Reading the interface of a nanobody designed against a rhodanese family protein

The target was a rhodanese family protein from Campylobacterales, possibly just one domain of it. The site comprised two helical stretches and their neighbouring loops. All structures and binding outcomes here came from computation, and none was measured.

Target sequence: MNNILKNVHPQDIEPFIDENTPIIDIRREDEFIATGIIKGAHKLTFFNEYGQHDLEKWLKEFKEIVKDKKDKFILVCAHANRTKTVGDFLANKLSYENAYHLEGGMALWLSQGKEVVF

Starting nanobody: QVQLVESGGGLVQAGGSLRLSCAASGFTISTYSAHWYRQAPGKEREWVAAILSGRGEKHYADSVKGRFTISRDNAKNTVYLQMNSLKPEDTAVYYCNVVKFLPGGGLEDYWGQGTQVTVSA

This is the structural model for those sequences.
């Protein structure tokens, strides 16, 4: 059985927040500054401005947040493209059982009038 | 041209051992994360083990922890799966898969053709 990355729409996020599900924003620092982040989100940049990454370094920090492959977590990026890539890897290639990403990313979140913090 | 070729499968008695090889050509395997999957008849393909690019962090499915070891030999451009204490439940076609993140987004991945492992009671 292969695990799959699941969508969560901004309208459906409250049960996850109520359970203290980690929200992990994988955007760059300049993007955090420009839009803010979802309250309580962990800032954990995956791709730098040149599209480069350090998988093992990122995973070391990620595992401090998501300690067990059975734990739920929600990845966030600007439009859900980066989180599709990273989330698919975590679910399909590293067997994370409860990987989610925010449908439409921060773009959809903001378009729905949802709050951010700076 | 890019190629992954698995080898080392065969018939073995329960409790026995096999070493699978996944030889890469046309690219440098260490720049990819390498993975083993298996698929038994009538079942979905399941993930078995991974060795990440870079320092080679290793990950295993619970069903194989302590029995299987994934490794990489960069000089031979080859990933291995050492399978010890084999059980009939390990009978499957074993597939090698390598994965790399693309700068523009998405994943570049390649699959081998598979090698049959049959574990008799």
């Amino acid at each position: 059985m292969n695990n799959i990355l699941k969508n969560v729409h901004p309208q459906d996020i409250e049960p996850f927040i109520d359970e203290n599900t980690p929200i992990i924003d994988i955007r760059r620092e300049d993007e955090f500054i420009a839009t803010g982040i979802i309250k309580g989100a962990h800032k954990l940049t995956f791709f730098n401005e040149y599209g480069q990454h350090d998988l093992e370094k990122w995973l070391k920090e990620f595992k401090e947040i998501v300690k067990d492959k059975k734990d739920k977590f929600i990845l966030v990026c600007a439009h859900a493209n980066r989180t599709k890539t990273v989330g698919d890897f975590l679910a399909n290639k590293l067997s994370y059982e409860n990987a989610y990403h925010l449908e439409g990313g921060m773009a959809l979140w903001l378009s729905q009038g949802k709050e951010v913090v700076f | 041209q890019v190629q992954l070729v698995e080898s080392g499968g065969g018939l073995v008695q329960a409790g026995g051992s096999l070493r699978l090889s996944c030889a890469a050509s046309g690219f440098t395997i260490s720049t990819y994360s390498a993975h083993w999957y298996r698929q038994a008849p009538g079942k979905e393909r399941e993930w078995v083990a991974a060795i990440l690019s870079g320092r080679g962090e290793k990950h295993y499915a619970d069903s194989v922890k302590g029995r299987f070891t994934i490794s990489r030999d960069n000089a031979k451009n080859t990933v291995y799966l050492q399978m010890n204490s084999l059980k009939p439940e390990d009978t499957a076609v074993y597939y090698c898969n390598v994965v790399k993140f693309l700068p523009g987004g998405g994943l570049e991945d390649y699959w081998g053709q598979g090698t049959q492992v049959t574990v008799s009671a």

Numbering runs sequentially along each chain, without an antibody scheme. Each trial was made on, and compared with, the best design so far, called the reference. Mutations always belong to the binder.

Trial 1 was R55G in CDR2, where Arg55 hydrogen-bonded through its backbone to the target's Glu56. The change was predicted to be affinity-neutral and was not kept. Glycine made the same bond, which needs no side chain, although the binder's Leu52 stopped packing on Glu56.

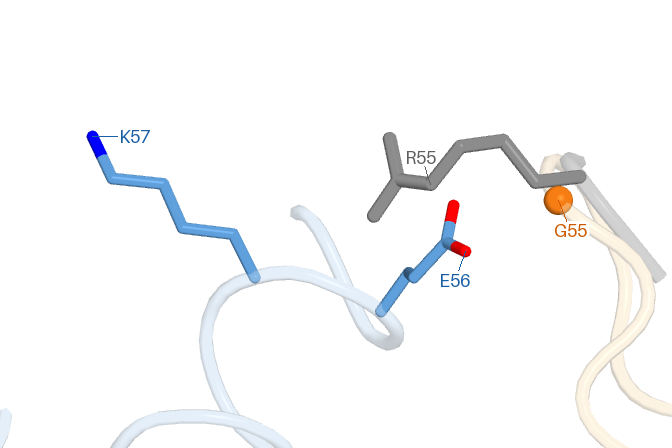
R55G near target Glu56 and Lys57, with the old side chain gray, the new one orange and target residues blue. Dashes in these pictures mark polar contacts in a single prediction; the text goes by what most predictions agree on, which may be fewer bonds.

Trial 2 combined F101L and L107E in CDR3. Phe101 sat among the target's Phe46, His53, Leu55, Thr85, Val86 and Phe89, while Leu107 lay against Thr85 and Phe89. The pair produced far looser predicted binding than the reference, with no reliable placement of the binder. Shrinking the aromatic residue or bringing a charge to this largely hydrophobic patch could each have been responsible.

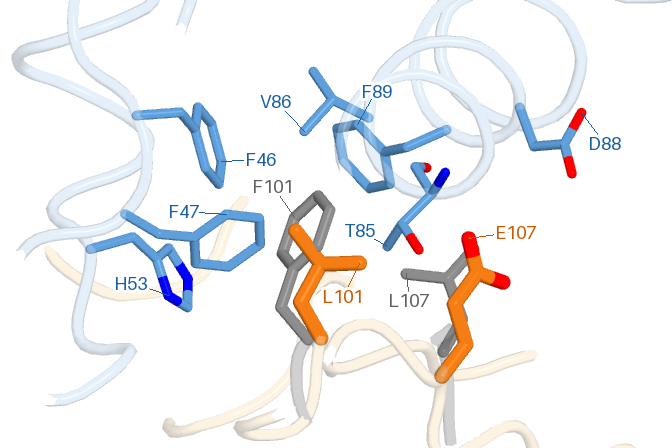
F101L and L107E on the reference pose, near target Phe46, Thr85, Val86 and Phe89.

Trial 3 paired S53R with E57F in CDR2. Ser53 grazed the target's Glu56, while Glu57 made a backbone hydrogen bond to that residue, despite their like charges, and a salt bridge to Lys63. The reference was predicted to be much the better binder. The variant's position was uncertain, but phenylalanine cannot form the salt bridge, and arginine may have crowded the loop.

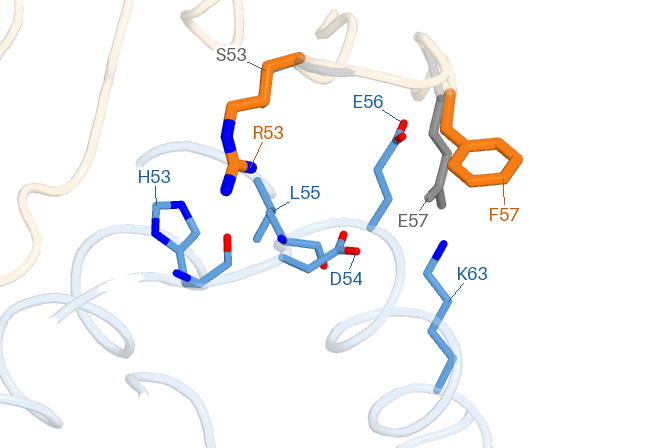
S53R and E57F on the reference pose, near target Glu56 and Lys63.

Trial 4 introduced L52Y and R55Y. Leu52 packed against the target's Leu55 and Glu56, and Arg55 had its backbone bond to Glu56. This form was predicted to grip the target far less tightly, and no convincing complex emerged. The rings may have been too bulky for CDR2, though neither was tested alone.

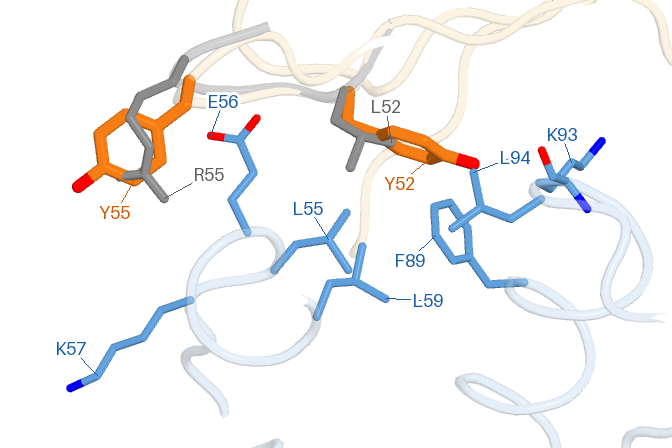
L52Y and R55Y on the reference pose, near target Leu55, Glu56 and Leu59.

Trial 5 made P103R and D109E in CDR3. Pro103 only brushed the target's Gly51, and Asp109 formed a salt bridge with Lys93. The combination was computed to enhance affinity and became the reference. Arg103 hydrogen-bonded to the backbone of the target's Tyr50 and packed on Gly51, while Glu109 kept the salt bridge. The binder's Arg45 lost a backbone bond to target Asn2, and its Leu107 came off Phe89. Arginine's reach to an exposed loop backbone plausibly helped, but the mutations were not separated.

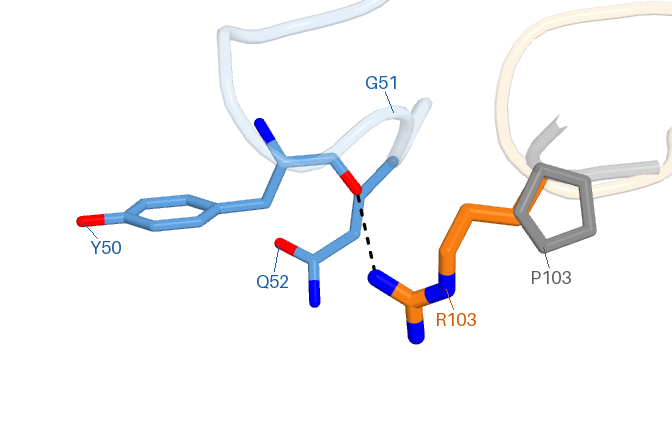
P103R beside target Tyr50, Gly51 and Gln52.

Trial 6 was V99A, at a CDR3 valine resting on the target's Phe89 and Lys93. It produced tighter predicted binding and was carried forward. Alanine made only slight contact with Lys93, but the binder's Leu107 regained its packing on Phe89. The smaller side chain probably let its neighbours settle against the helix.

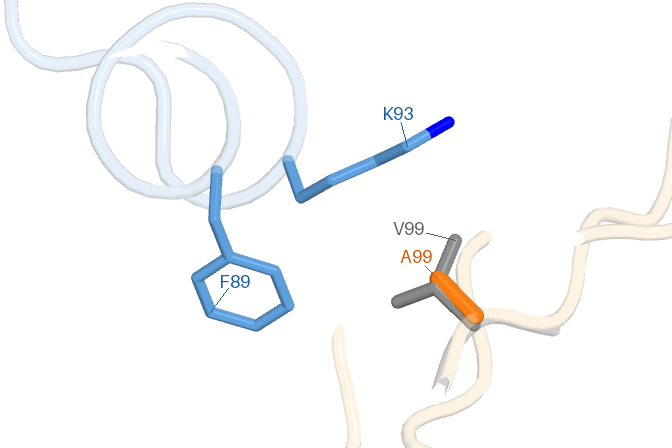
V99A beside target Phe89 and Lys93.

Trial 7 combined A50G in CDR2 with L102V in CDR3. Ala50 lightly touched the target's Lys93 and Leu94, and Leu102 skimmed Phe47. Of the two designs, the reference was the better predicted binder. Neither new residue kept a steady contact. The binder's His35 left Phe89, Trp47 left Leu94, and Gly106 lost its backbone bond to Thr85. New contacts with target Asn2, Phe47 and Lys93 evidently did not compensate, suggesting that one or both original side chains helped position their neighbours.

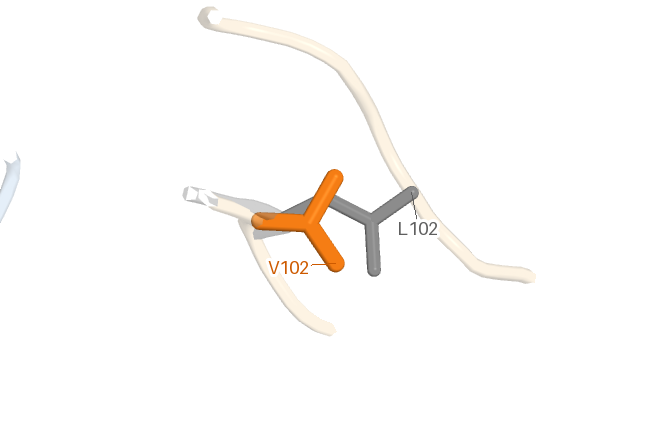
L102V, with no target residue close enough to draw.

Trial 8 tried F101Y and R103H, changing the ring in the hydrophobic pocket and the arginine bonded to the target's Tyr50 backbone. The modelled grip was far weaker, and the binder could not be placed with confidence. Tyrosine's hydroxyl may have suited the pocket poorly, and histidine lacks arginine's reach.

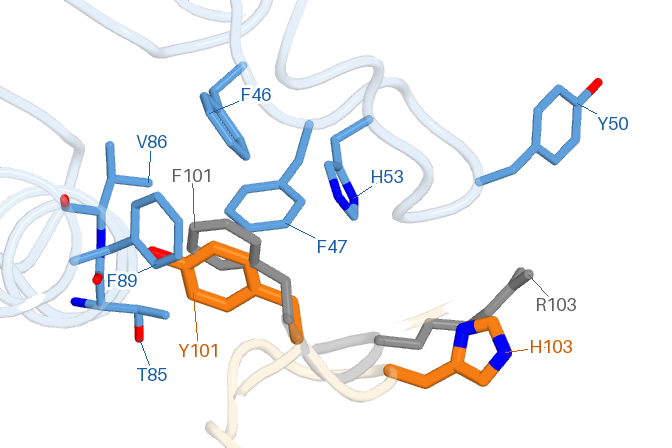
F101Y and R103H on the reference pose, near target Phe46, Tyr50, Val86 and Phe89.

Trial 9 paired H35Y with R55L. His35 in CDR1 packed on the target's Phe89 and Lys93 and hydrogen-bonded to the Lys93 backbone. Arg55 now packed on Glu56 as well as bonding to it. The pair was predicted to reduce affinity sharply, leaving no dependable binding geometry. Since position 55 had tolerated glycine, the larger ring at 35 was a natural suspect, but leucine could not be cleared.

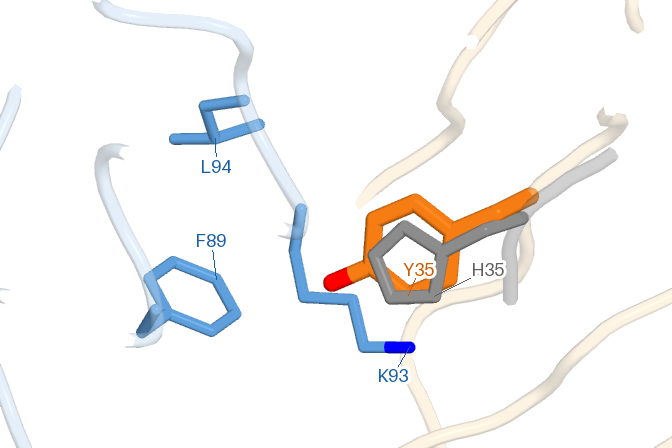
H35Y near target Phe89, Lys93 and Leu94.

Trial 10 was F101G alone, removing the ring that lay between the target's Phe46, Val86, Phe89 and their neighbours. Predicted binding was far looser than the reference's, with no well-defined complex. This isolated position 101: glycine presumably left the pocket empty and the loop more flexible.

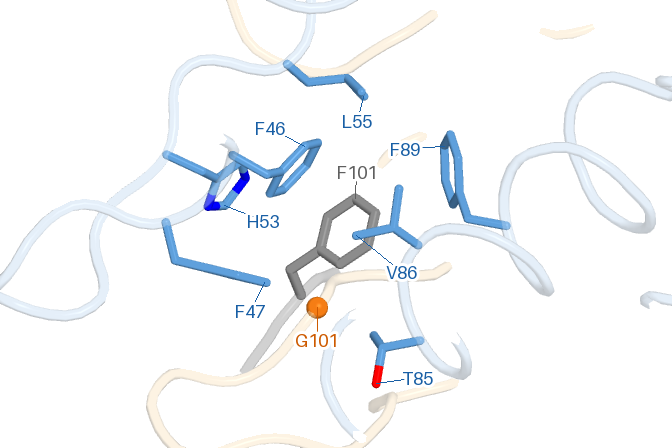
F101G on the reference pose, near target Phe46, His53, Leu55, Val86 and Phe89.

Trial 11 was G106D, at a CDR3 glycine whose backbone hydrogen-bonded to the target's Thr85. Neither design was clearly the better predicted binder, so the reference stayed. Aspartate hardly met Thr85, but the binder's Gly105 took over the bond, apparently compensating. Phe101 also traded contact with target Leu55 for Phe47.

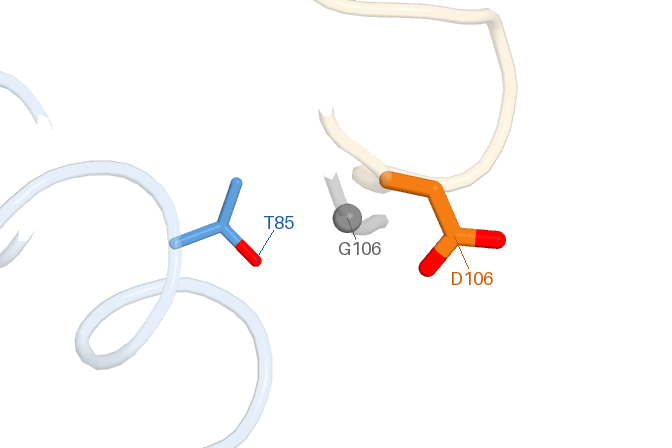
G106D beside target Thr85.

Trial 12 made K100R in CDR3, where lysine had no steady target contact. This form was expected to grip about as tightly and was not adopted. Arginine kept the charge and also found no partner, which fitted the result, although Phe101 picked up contact with target Phe47.

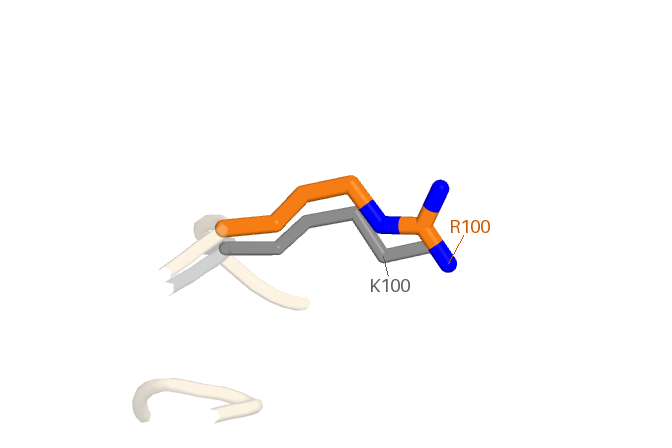
K100R, with no target residue close enough to draw.

Trial 13 combined F101Y, at the pocket residue, with L102H, at the leucine skimming the target's Phe47. The computed effect was a large loss of affinity, without a trustworthy pose. Both variants containing Tyr101 had now fared badly, which strengthened the suspicion against its hydroxyl, though each carried a second mutation.

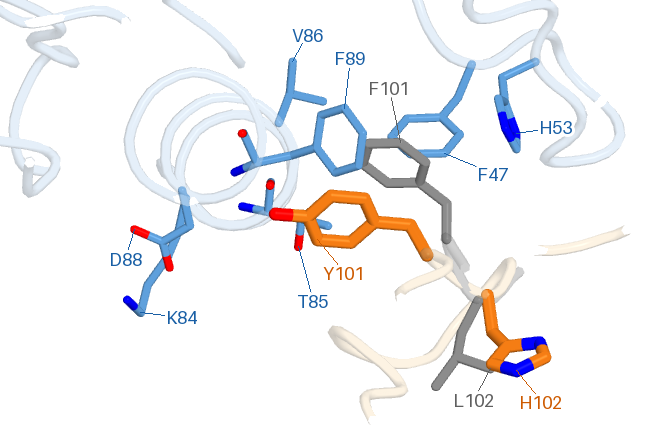
F101Y and L102H on the reference pose, near target Phe47, His53, Val86 and Phe89.

Trial 14 paired A34G with R55G. Ala34 in CDR1 had no lasting target contact, while Arg55 packed on and bonded to the target's Glu56. Together they produced tighter predicted binding, and this became the reference. Gly34 still had no steady contact, and Gly55 only grazed Glu56, so the contacts did not explain the gain. R55G had been neutral on the starting design, but A34G was never tested alone.

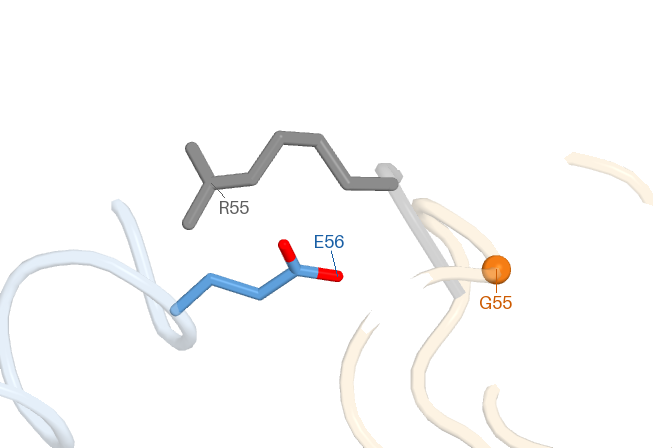
R55G beside target Glu56.

Trial 15 combined S53A, at the serine brushing the target's Glu56, with G106D, at the glycine bonded to Thr85. The prediction favored neither design, and the reference stood. Ala53 brushed Glu56 much as serine had, and Gly105 again inherited the Thr85 bond. The binder's Arg103 lost its packing on target Gly51, and Gly104 its backbone bond to it, at no evident net cost.

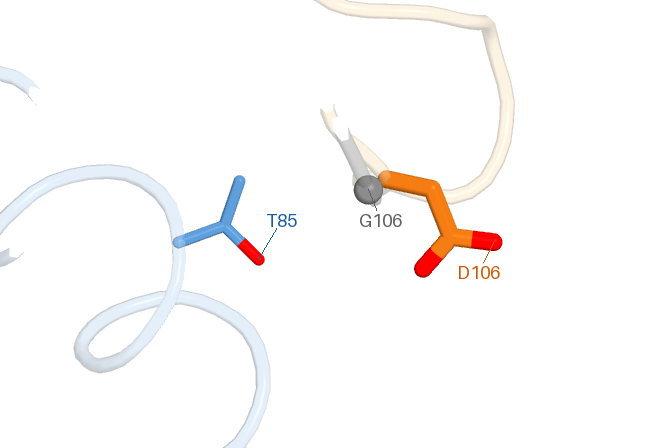
G106D next to target Thr85.

Trial 16 was N97R, at the base of CDR3, where asparagine hydrogen-bonded to the target's Lys93. This form was predicted to grip far less tightly. Arginine bonded to target Asn92 and packed on Lys93, but this put positive charges close together, and the binder's Gly106 lost its bond to Thr85. Replacing a hydrogen-bond partner of the lysine with a bulky like charge was the likely problem.

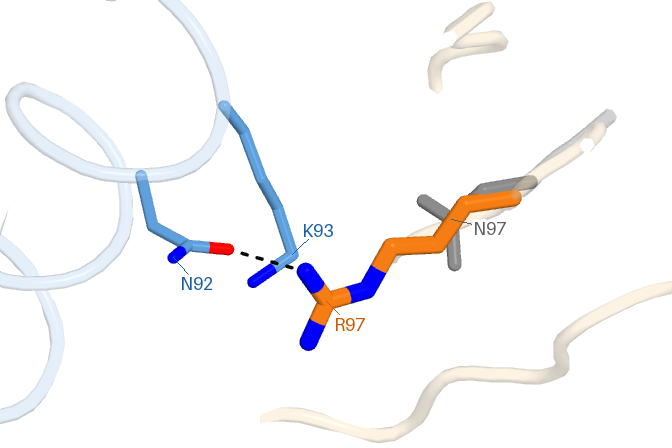
N97R beside target Asn92 and Lys93.

Trial 17 tested G106D alone on the current reference, again replacing the glycine bonded to the target's Thr85. It was affinity-neutral in the model and was not kept. The bond moved to Gly105, and Gly104 lost its bond to target Gly51. The loop seemed able to satisfy Thr85 in more than one way.

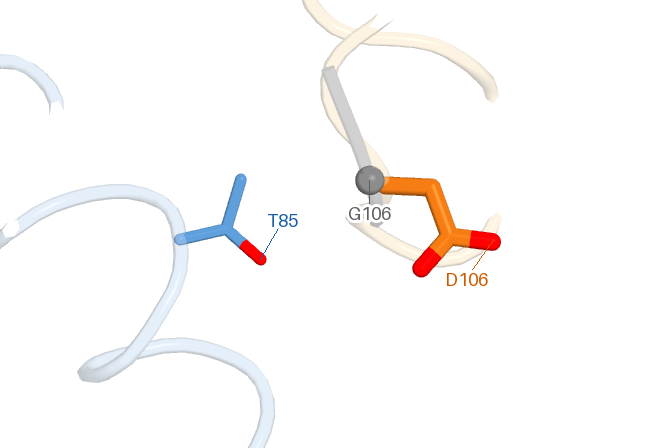
G106D and target Thr85.

Trial 18 made F101V and G105V. Phe101 filled the pocket, and Gly105 lightly touched the target's Phe47 and Thr85. Predicted binding was looser than the reference's. Val101 packed on Phe46, Phe47, His53, Thr85 and Phe89 but missed Leu55 and Val86, and Val105 had no steady contact. The binder's Leu52 left target Leu55, Gly104 lost its bond to Gly51, and Arg103 lost its Tyr50 bond and approached the like-charged target Arg28. Added contacts with Lys93 did not make up for this. An underfilled pocket, a distorted loop or both could have been the cause.

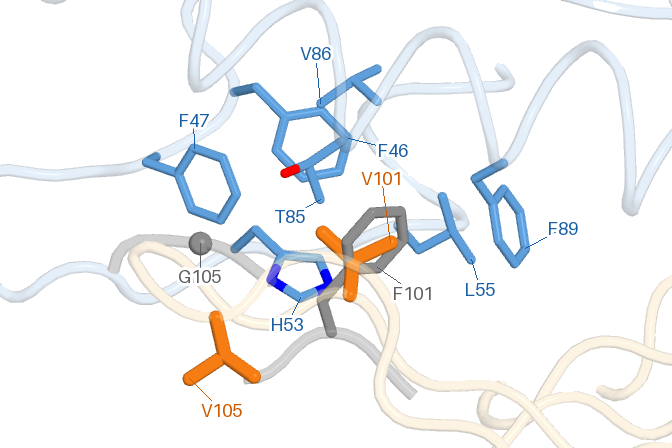
F101V and G105V near target Phe46, Leu55, Thr85, Val86 and Phe89.

Trial 19 combined S53A and K100R, at the serine grazing the target's Glu56 and the lysine without a steady partner. Neither design came out ahead in predicted binding. Contacts at both positions were essentially unchanged, as might be expected for conservative changes at the margin.

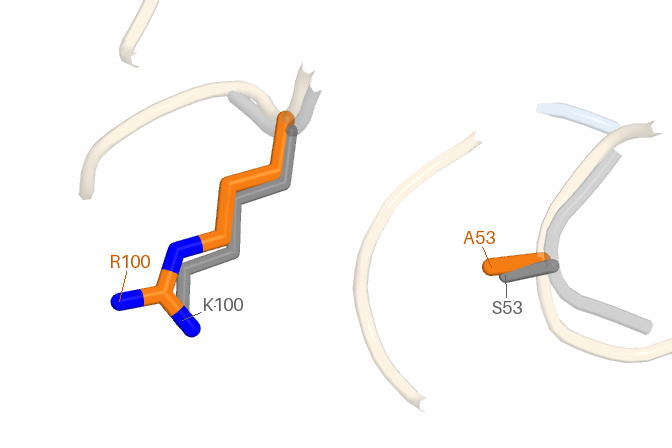
S53A and K100R, with no target residue close enough to draw.

The best design overall came from trial 14 and carried A34G, R55G, V99A, P103R and D109E. It was predicted to bind far better than the starting nanobody, with a confidently modelled interface.

Final nanobody: QVQLVESGGGLVQAGGSLRLSCAASGFTISTYSGHWYRQAPGKEREWVAAILSGGGEKHYADSVKGRFTISRDNAKNTVYLQMNSLKPEDTAVYYCNVAKFLRGGGLEEYWGQGTQVTVSA

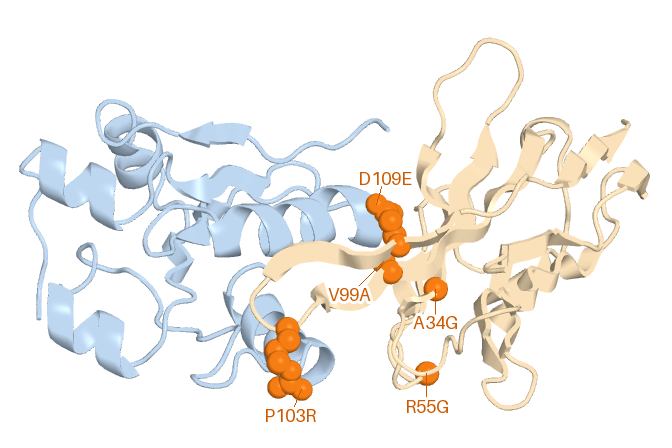
The final complex, with the target pale blue, the binder pale orange and side chains that differ from the start as orange spheres.

The predictions favored a binder with Phe101 in the pocket formed by target Phe46, His53, Leu55, Thr85, Val86 and Phe89, and a small residue at 99. Around target Lys93, they favored neutral or acidic partners: Asn97 and Glu109 for its side chain, and His35 and Trp47 for its backbone. In the best design, the binder's Arg103 and glycine-rich CDR3 tip held the Tyr50 and Gly51 backbone and Thr85, while Tyr37 bonded to the Asn92 backbone. Its Leu52 covered target Leu55, and Glu57, His59 and Asp62 met Lys63, Lys69 and Lys70, respectively. Binder positions 53, 55, 100 and 106 tolerated some change. The predictions argued most clearly against emptying the pocket or placing a positive charge beside Lys93 and, on evidence from paired mutations only, against tyrosine at 101 or 35, added bulk in CDR2, and trimming Ala50 and Leu102.